The most distinctive residue at this site is a leucine on the edge of a beta sheet, offering its backbone for strand pairing and its side chain for packing. It belongs to the target, a methyltransferase domain-containing protein from Mycoplasmopsis cynos. All structures and binding outcomes here are computed, and none is measured experimentally.

Target sequence: MPEIKDLLLEKRRYGLKETITLNEIKLLKNHAPVQKIIGYIEMQDVIIDVSKNVLIPRYETEELIIKILSDHTKSKNLKVLDLCAGSGFIGLALKKHRPNWDVFLVDISPEAIEECNINAKKII

Starting 71-residue minibinder: NKDFLIYIGEEDEAPDVDGNVIVFRPVDPELEKRIIKKIKSYRGKIKTEEDFLKLIKELLEVIKKYEKEKQ

Modelled complex:
Amino acid sequence: MPEIKDLLLEKRRYGLKETITLNEIKLLKNHAPVQKIIGYIEMQDVIIDVSKNVLIPRYETEELIIKILSDHTKSKNLKVLDLCAGSGFIGLALKKHRPNWDVFLVDISPEAIEECNINAKKII
Amino acid sequence: NKDFLIYIGEEDEAPDVDGNVIVFRPVDPELEKRIIKKIKSYRGKIKTEEDFLKLIKELLEVIKKYEKEKQ
Repeated sequence: MPEIKDLLLEKRRYGLKETITLNEIKLLKNHAPVQKIIGYIEMQDVIIDVSKNVLIPRYETEELIIKILSDHTKSKNLKVLDLCAGSGFIGLALKKHRPNWDVFLVDISPEAIEECNINAKKII
Repeated sequence: NKDFLIYIGEEDEAPDVDGNVIVFRPVDPELEKRIIKKIKSYRGKIKTEEDFLKLIKELLEVIKKYEKEKQ
């Protein structure tokens, strides 16, 4: 269960003001993850909005991105399809590190597509 | 555009050496099986962007059909 201390630690990590609002207390009491309360996470030099109903990226996902980048260091124009993209983290992180790759984000969830668009505008 | 498309190849089973990467994080073994089957049906057949977009469209239909079956 996330606690006030967990939220304050995450705010410190991002350099945010280390204060807690009444709404944030309500969200903590409703067991909202700290990352959902803040509304974003930073991984692989990108900031990913996670405020919509999408999965929060995990660190294991970061390892996959690193592997893809290392496996394809010579590829200039790779086509990448991120199926069930969620927040778009994987595809957008790849696109940021490889701007010439063609990256496609796919999800049947309208909320996920909205998140993908938000994140694409911020990252790309 | 409302329909952005990407996906993940979980292992070295990513379909194809033509420089295309398919990224997919399986959530359900049955959906994974259907997705992999569809991807494999396109092995060696993706030569243009239109071919890739056609695969994407068919993958979306596989997912939509699977989700309806769960309801």

That leucine is Leu81. The binder's third strand pairs with the backbone of target Lys79, Leu81 and Leu83, while its second helix covers target Phe104, Val106 and Ile108. Mutations are always in the binder, and each mutant is compared with the working design, the best so far.

## Positions 6 and 21

With asparagine in place of Ile6 and glutamate in place of Val21, predicted affinity falls. No reliable binding mode emerges. Ile6 has no stable contact, but Val21 pairs with target Lys79 and Leu81 and rests on Val80. A charge may suit that greasy spot poorly, though neither mutation is tested alone.

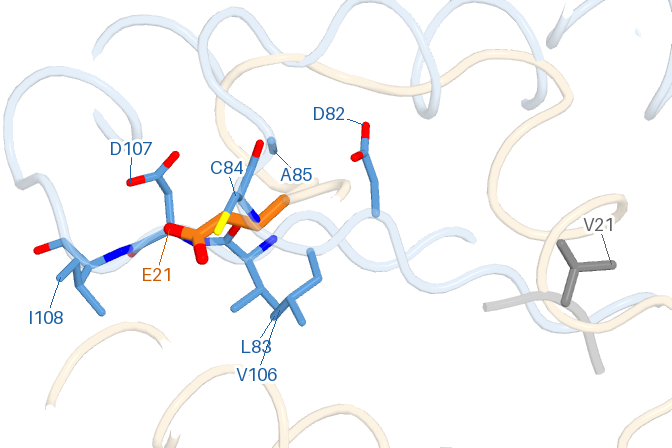
Glutamate in place of Val21, overlaid on the earlier pose near target Leu83 and Val106, with old side chain gray, new orange and target blue. The close-ups each come from a single predicted structure, whose polar contacts are dashed; the text follows the consensus of the predictions, so the two can differ.

## Positions 5 and 52

Phenylalanine in place of Leu5, with methionine in place of Phe52, is computed to be unfavorable. The binder's placement again becomes uncertain. Leu5, in a loop, makes no lasting contact, whereas helical Phe52 lies against target Lys79 and Phe104. Flexible methionine may be a poor substitute for that ring.

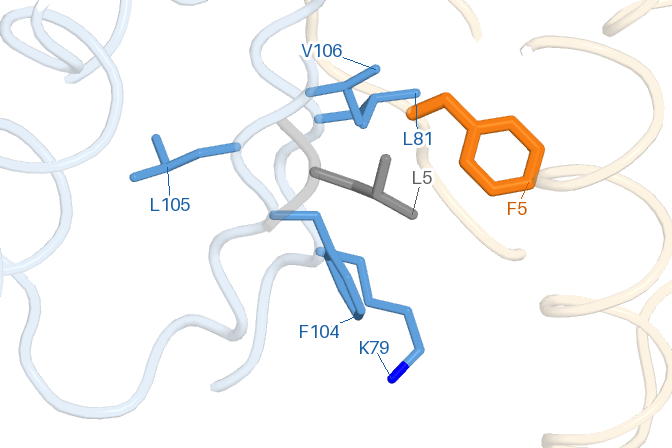
Phenylalanine in place of Leu5, overlaid on the earlier pose near target Leu81 and Phe104.

## Positions 12 and 15

Tyrosine in place of Asp12 and leucine in place of Pro15, both in the second strand, come out far ahead in the prediction. Asp12's salt bridge to target Lys67 gives way to a ring against target Thr61, Leu64 and Ile90. The binder shifts, and its Glu11 gains a salt bridge to target Arg58. Covering hydrophobic surface plausibly helps. Position 15 has no steady contact either way, but removing proline could also benefit the strand. This becomes the working design.

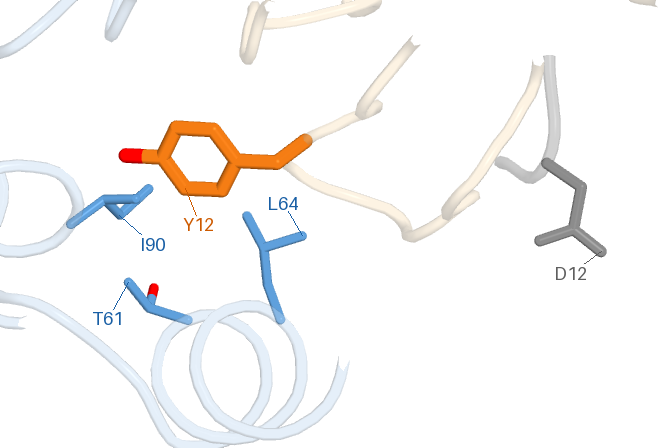
Tyrosine in place of Asp12 by target Thr61, Leu64 and Ile90, with the old binder overlaid on the new pose.

## Position 14

Glutamine in place of Ala14 makes predicted affinity fall sharply. The alanine, in the second strand, only grazes target Leu64. Glutamine reaches target Ile68, but binder Glu49 and Phe52 lose contact with target Phe104 and Val80, respectively. Extra bulk here may nudge the binder out of position.

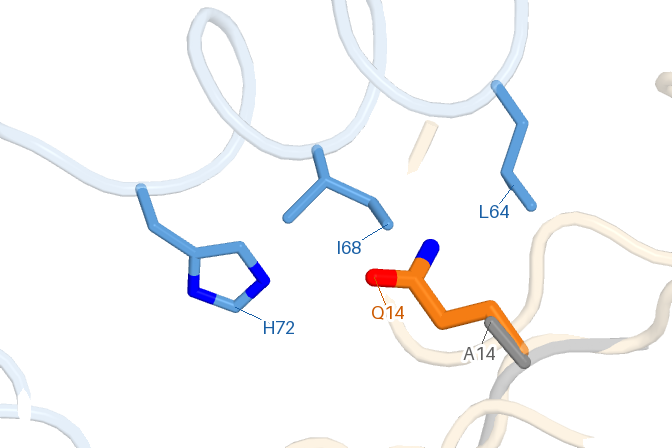
Glutamine in place of Ala14, near target Leu64, Ile68 and His72.

## Positions 22 and 53

A mutant with tyrosine in place of both Ile22 and Leu53 comes out behind in the prediction. Strand position 22 still meets target Leu81, and helix position 53 still meets target Phe104. Neighboring contacts with target Leu78 and Val80 disappear, suggesting that the larger rings fit less neatly.

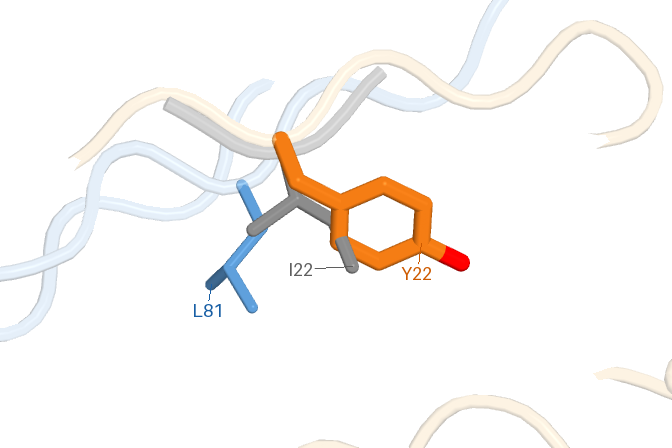
Tyrosine in place of Ile22, beside target Leu81.

## Position 11

Aspartate in place of Glu11 leaves predicted affinity about the same. Either acid on this loop forms a salt bridge with target Arg58 while sitting near the like charge of Glu60. Binder Glu10 also picks up Arg58. Chain length seems to matter little, and the working design keeps glutamate.

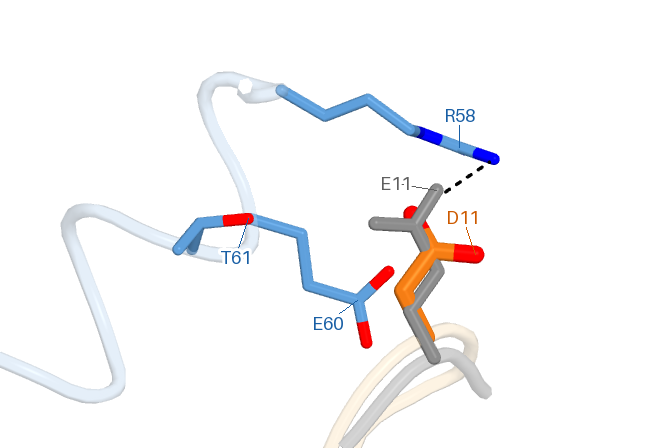
Aspartate in place of Glu11, near target Arg58, Glu60 and Thr61.

## Position 23

Isoleucine in place of Val23 is computed to be favorable. This third-strand residue keeps its backbone bonds to target Leu81 and Leu83 and its packing on Ile90, and now reaches Ile68 too. The extra carbon probably fills hydrophobic space while preserving the branched shape that strands prefer. The mutation is carried forward.

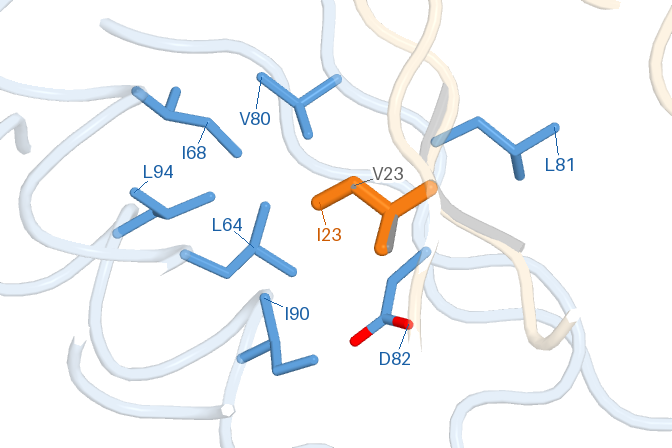
Isoleucine in place of Val23, among target Ile68, Leu81 and Ile90.

## Positions 24 and 52

With tyrosine in place of both Phe24 and Phe52, predicted affinity falls steeply. Tyr24 stays on target Leu83. Tyr52 gains a hydrogen bond to target Leu81's backbone but loses Val80, and binder Asn20 and Glu49 come away from target Lys79. Hydroxyls may cost more than they return in this nonpolar layer, though the two effects cannot be separated.

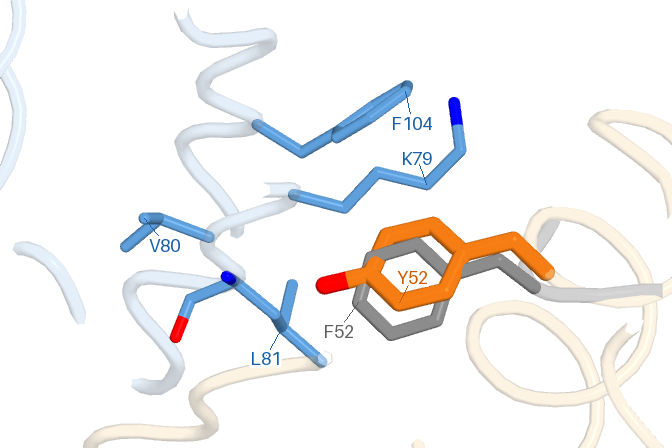
Tyrosine in place of Phe52, by target Lys79, Val80, Leu81 and Phe104.

## Positions 7 and 20

Arginine in place of Tyr7, together with threonine in place of Asn20, comes out far behind in the prediction. Tyr7, in the first strand, lies on target Glu60 and Leu64 and hydrogen-bonds to Glu63. Arginine holds no stable contact despite those acids, and the following loop loses its bonds to Glu60. Thr20 still touches target Lys79, so the missing ring is the likelier cause.

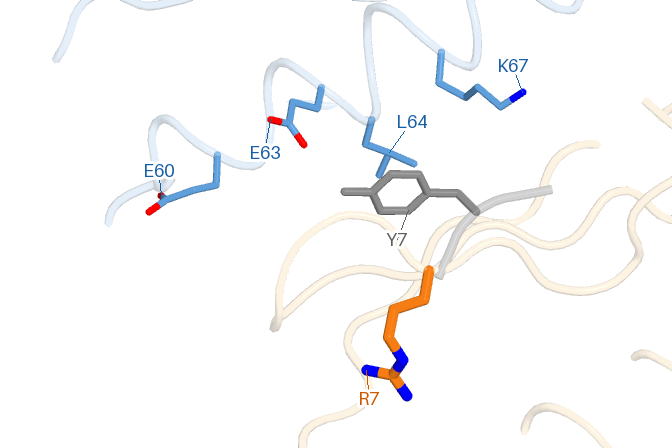
Arginine in place of Tyr7, near target Glu60, Glu63, Leu64 and Lys67.

## Positions 21 and 23

Isoleucine in place of Val21 plus proline in place of Ile23 is computed to be strongly unfavorable. The binder finds no dependable position. Both original residues pair with the target strand around Leu81. Proline lacks the backbone NH for such pairing, which probably outweighs the conservative change at 21.

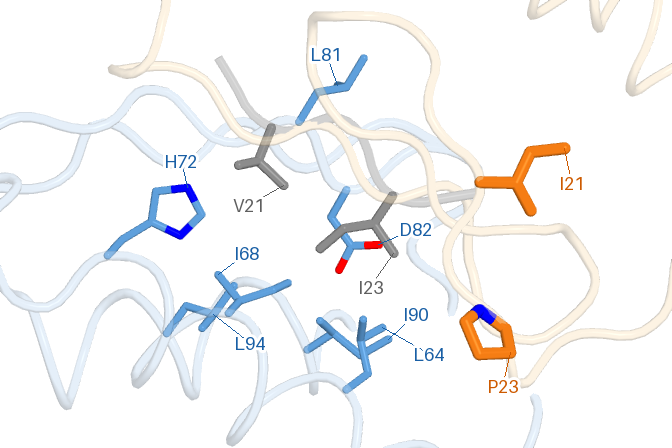
Proline in place of Ile23 and isoleucine in place of Val21, overlaid on the earlier pose near target Ile68, Leu81 and Ile90.

## Positions 10 and 16

Predicted affinity falls a long way with aspartate in place of Glu10 and proline in place of Asp16. Loop residues 10 and 11 lose their backbone-mediated hydrogen bonds to target Glu60, and position 16 loses a glancing contact with target His72. A disturbed loop or a proline-distorted second strand could be responsible.

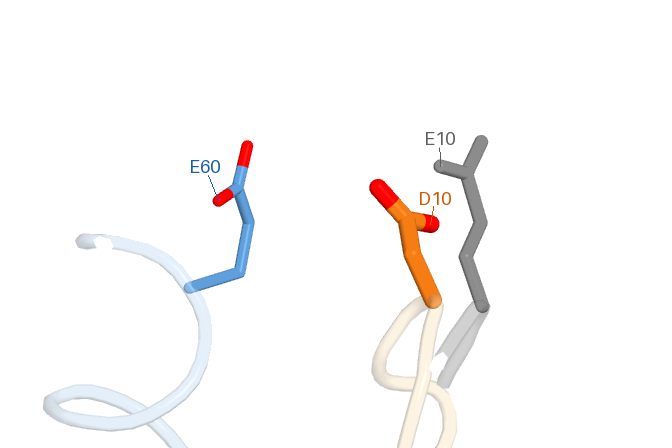
Aspartate in place of Glu10, beside target Glu60.

## Positions 19 and 20

Tryptophan in place of Gly19 and phenylalanine in place of Asn20 come out well behind in the prediction. Gly19 only brushes target Leu78. Trp19 adds backbone pairing with target Lys79, and Phe20 keeps the contact with that lysine. However, binder Tyr7 loses its contacts with target Glu60 and Glu63, so bulk at this turn may unseat the other end of the interface.

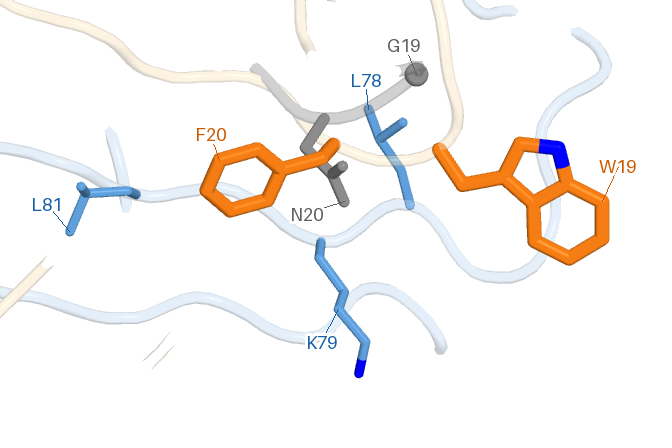
Tryptophan in place of Gly19 and phenylalanine in place of Asn20, near target Leu78, Lys79 and Leu81.

## Positions 25 and 67

Alanine in place of both Arg25 and Glu67 is computed to be unfavorable. These strand and helix residues only skim target Leu55 and Ile108, respectively, and the alanines also make little contact. Binder Tyr7 loses its bond to target Glu63, but the local contacts do not explain the result.

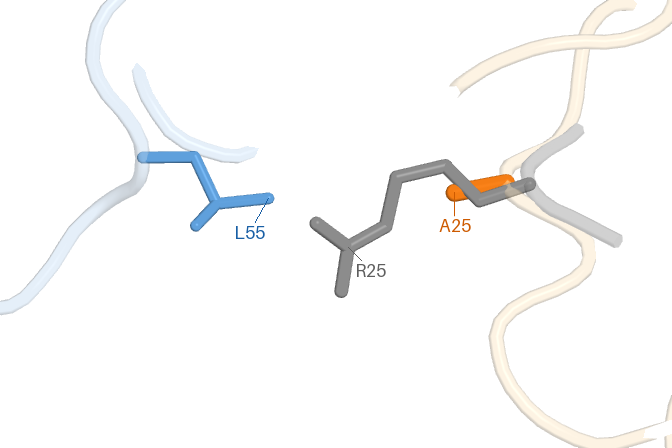
Alanine in place of Arg25, near target Leu55.

## Positions 9 and 22

With tyrosine in place of Gly9 and tryptophan in place of Ile22, predicted affinity falls markedly. No convincing complex forms. Gly9 sits in the loop beside target Glu60, where its flexibility may matter. Ile22 rests on target Leu81, and both mutants with a ring there lose ground, hinting at limited room.

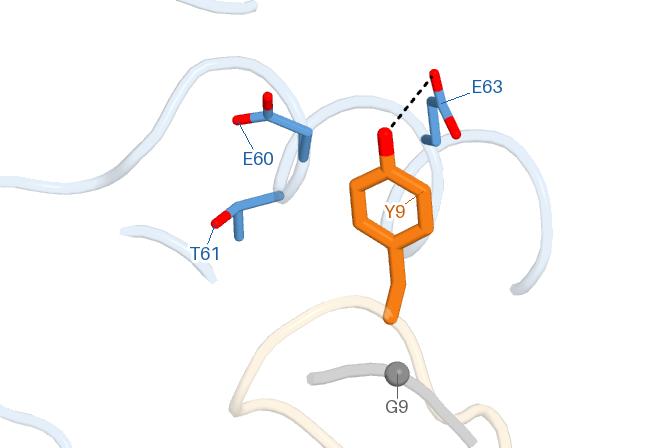
Tyrosine in place of Gly9, overlaid on the earlier pose near target Glu60, Thr61 and Glu63.

## Positions 8 and 26

Serine in place of Ile8, with valine in place of Pro26, makes predicted affinity rise. Neither the strand position nor the loop position steadily touches the target, before or after. Binder Ile6 gains packing on target Lys67, so the benefit may be indirect, through the binder's shape. Both mutations join the working design.

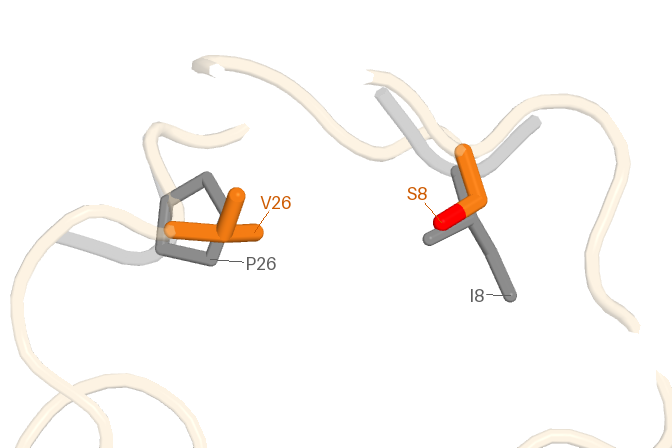
Serine in place of Ile8 and valine in place of Pro26, with no target residue close enough to show.

## Position 14 again

Tryptophan in place of Ala14 comes out far behind in the prediction. The ring presses on target Leu64 and Ile68, which alanine only grazes. Meanwhile, binder Ile6 leaves target Lys67 and Tyr7 loses its bond to target Glu60's backbone. Since glutamine also fares badly, size looks like the problem.

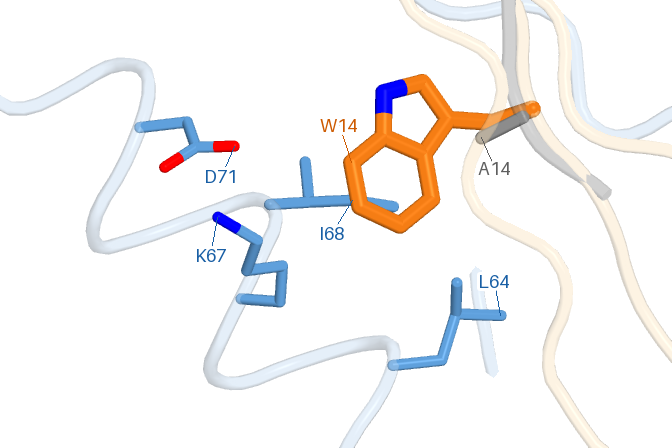
Tryptophan in place of Ala14, near target Leu64, Lys67, Ile68 and Asp71.

## Positions 23 and 49

Phenylalanine in place of Ile23 and arginine in place of Glu49 are computed to be roughly neutral. Phe23 keeps the strand pairing and spreads onto target Leu64, Val80 and Leu94, among others. On the helix, Arg49 turns a like-charge approach to target Asp102 into a salt bridge. The same Ile6 and Tyr7 contacts are lost as with Trp14, perhaps cancelling these gains. Neither mutation is kept.

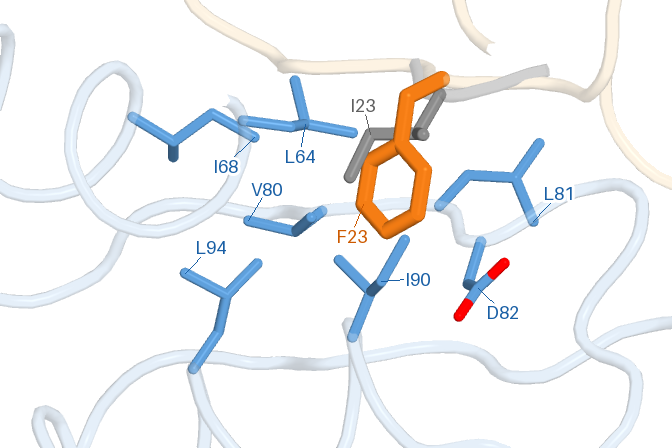
Phenylalanine in place of Ile23, among target Leu64, Ile68, Val80, Ile90 and Leu94.

## What the target wants

The best design carries Ser8, Tyr12, Leu15, Ile23 and Val26. It comes out far ahead of the start in the prediction, with a confidently modelled interface.

Final sequence: NKDFLIYSGEEYEALDVDGNVIIFRVVDPELEKRIIKKIKSYRGKIKTEEDFLKLIKELLEVIKKYEKEKQ

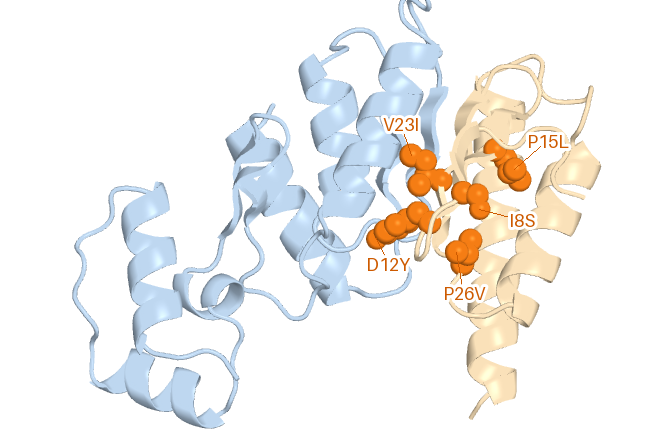
The final complex, with target pale blue, binder pale orange and side chains that differ from the start as orange spheres.

The predictions favor a binder strand paired with target Lys79 to Leu83, with branched hydrophobic residues at 21 to 23 and isoleucine over valine at 23. They favor Tyr7 and Tyr12 against the target helix around Leu64, and either acid at 11 facing target Arg58. Binder Phe24, Phe52, Leu53, Ile56, Leu60 and Ile63 supply a nonpolar cover for target Leu81, Leu83, Phe104, Val106 and Ile108.

The clearest thing to avoid is bulk at position 14. On the weaker evidence of double mutants, the predictions also disfavor proline or charge in the pairing segment, rings at 22, large residues at Gly9 or Gly19, and replacing Tyr7 or Phe52. New contacts tend not to pay when they displace existing ones.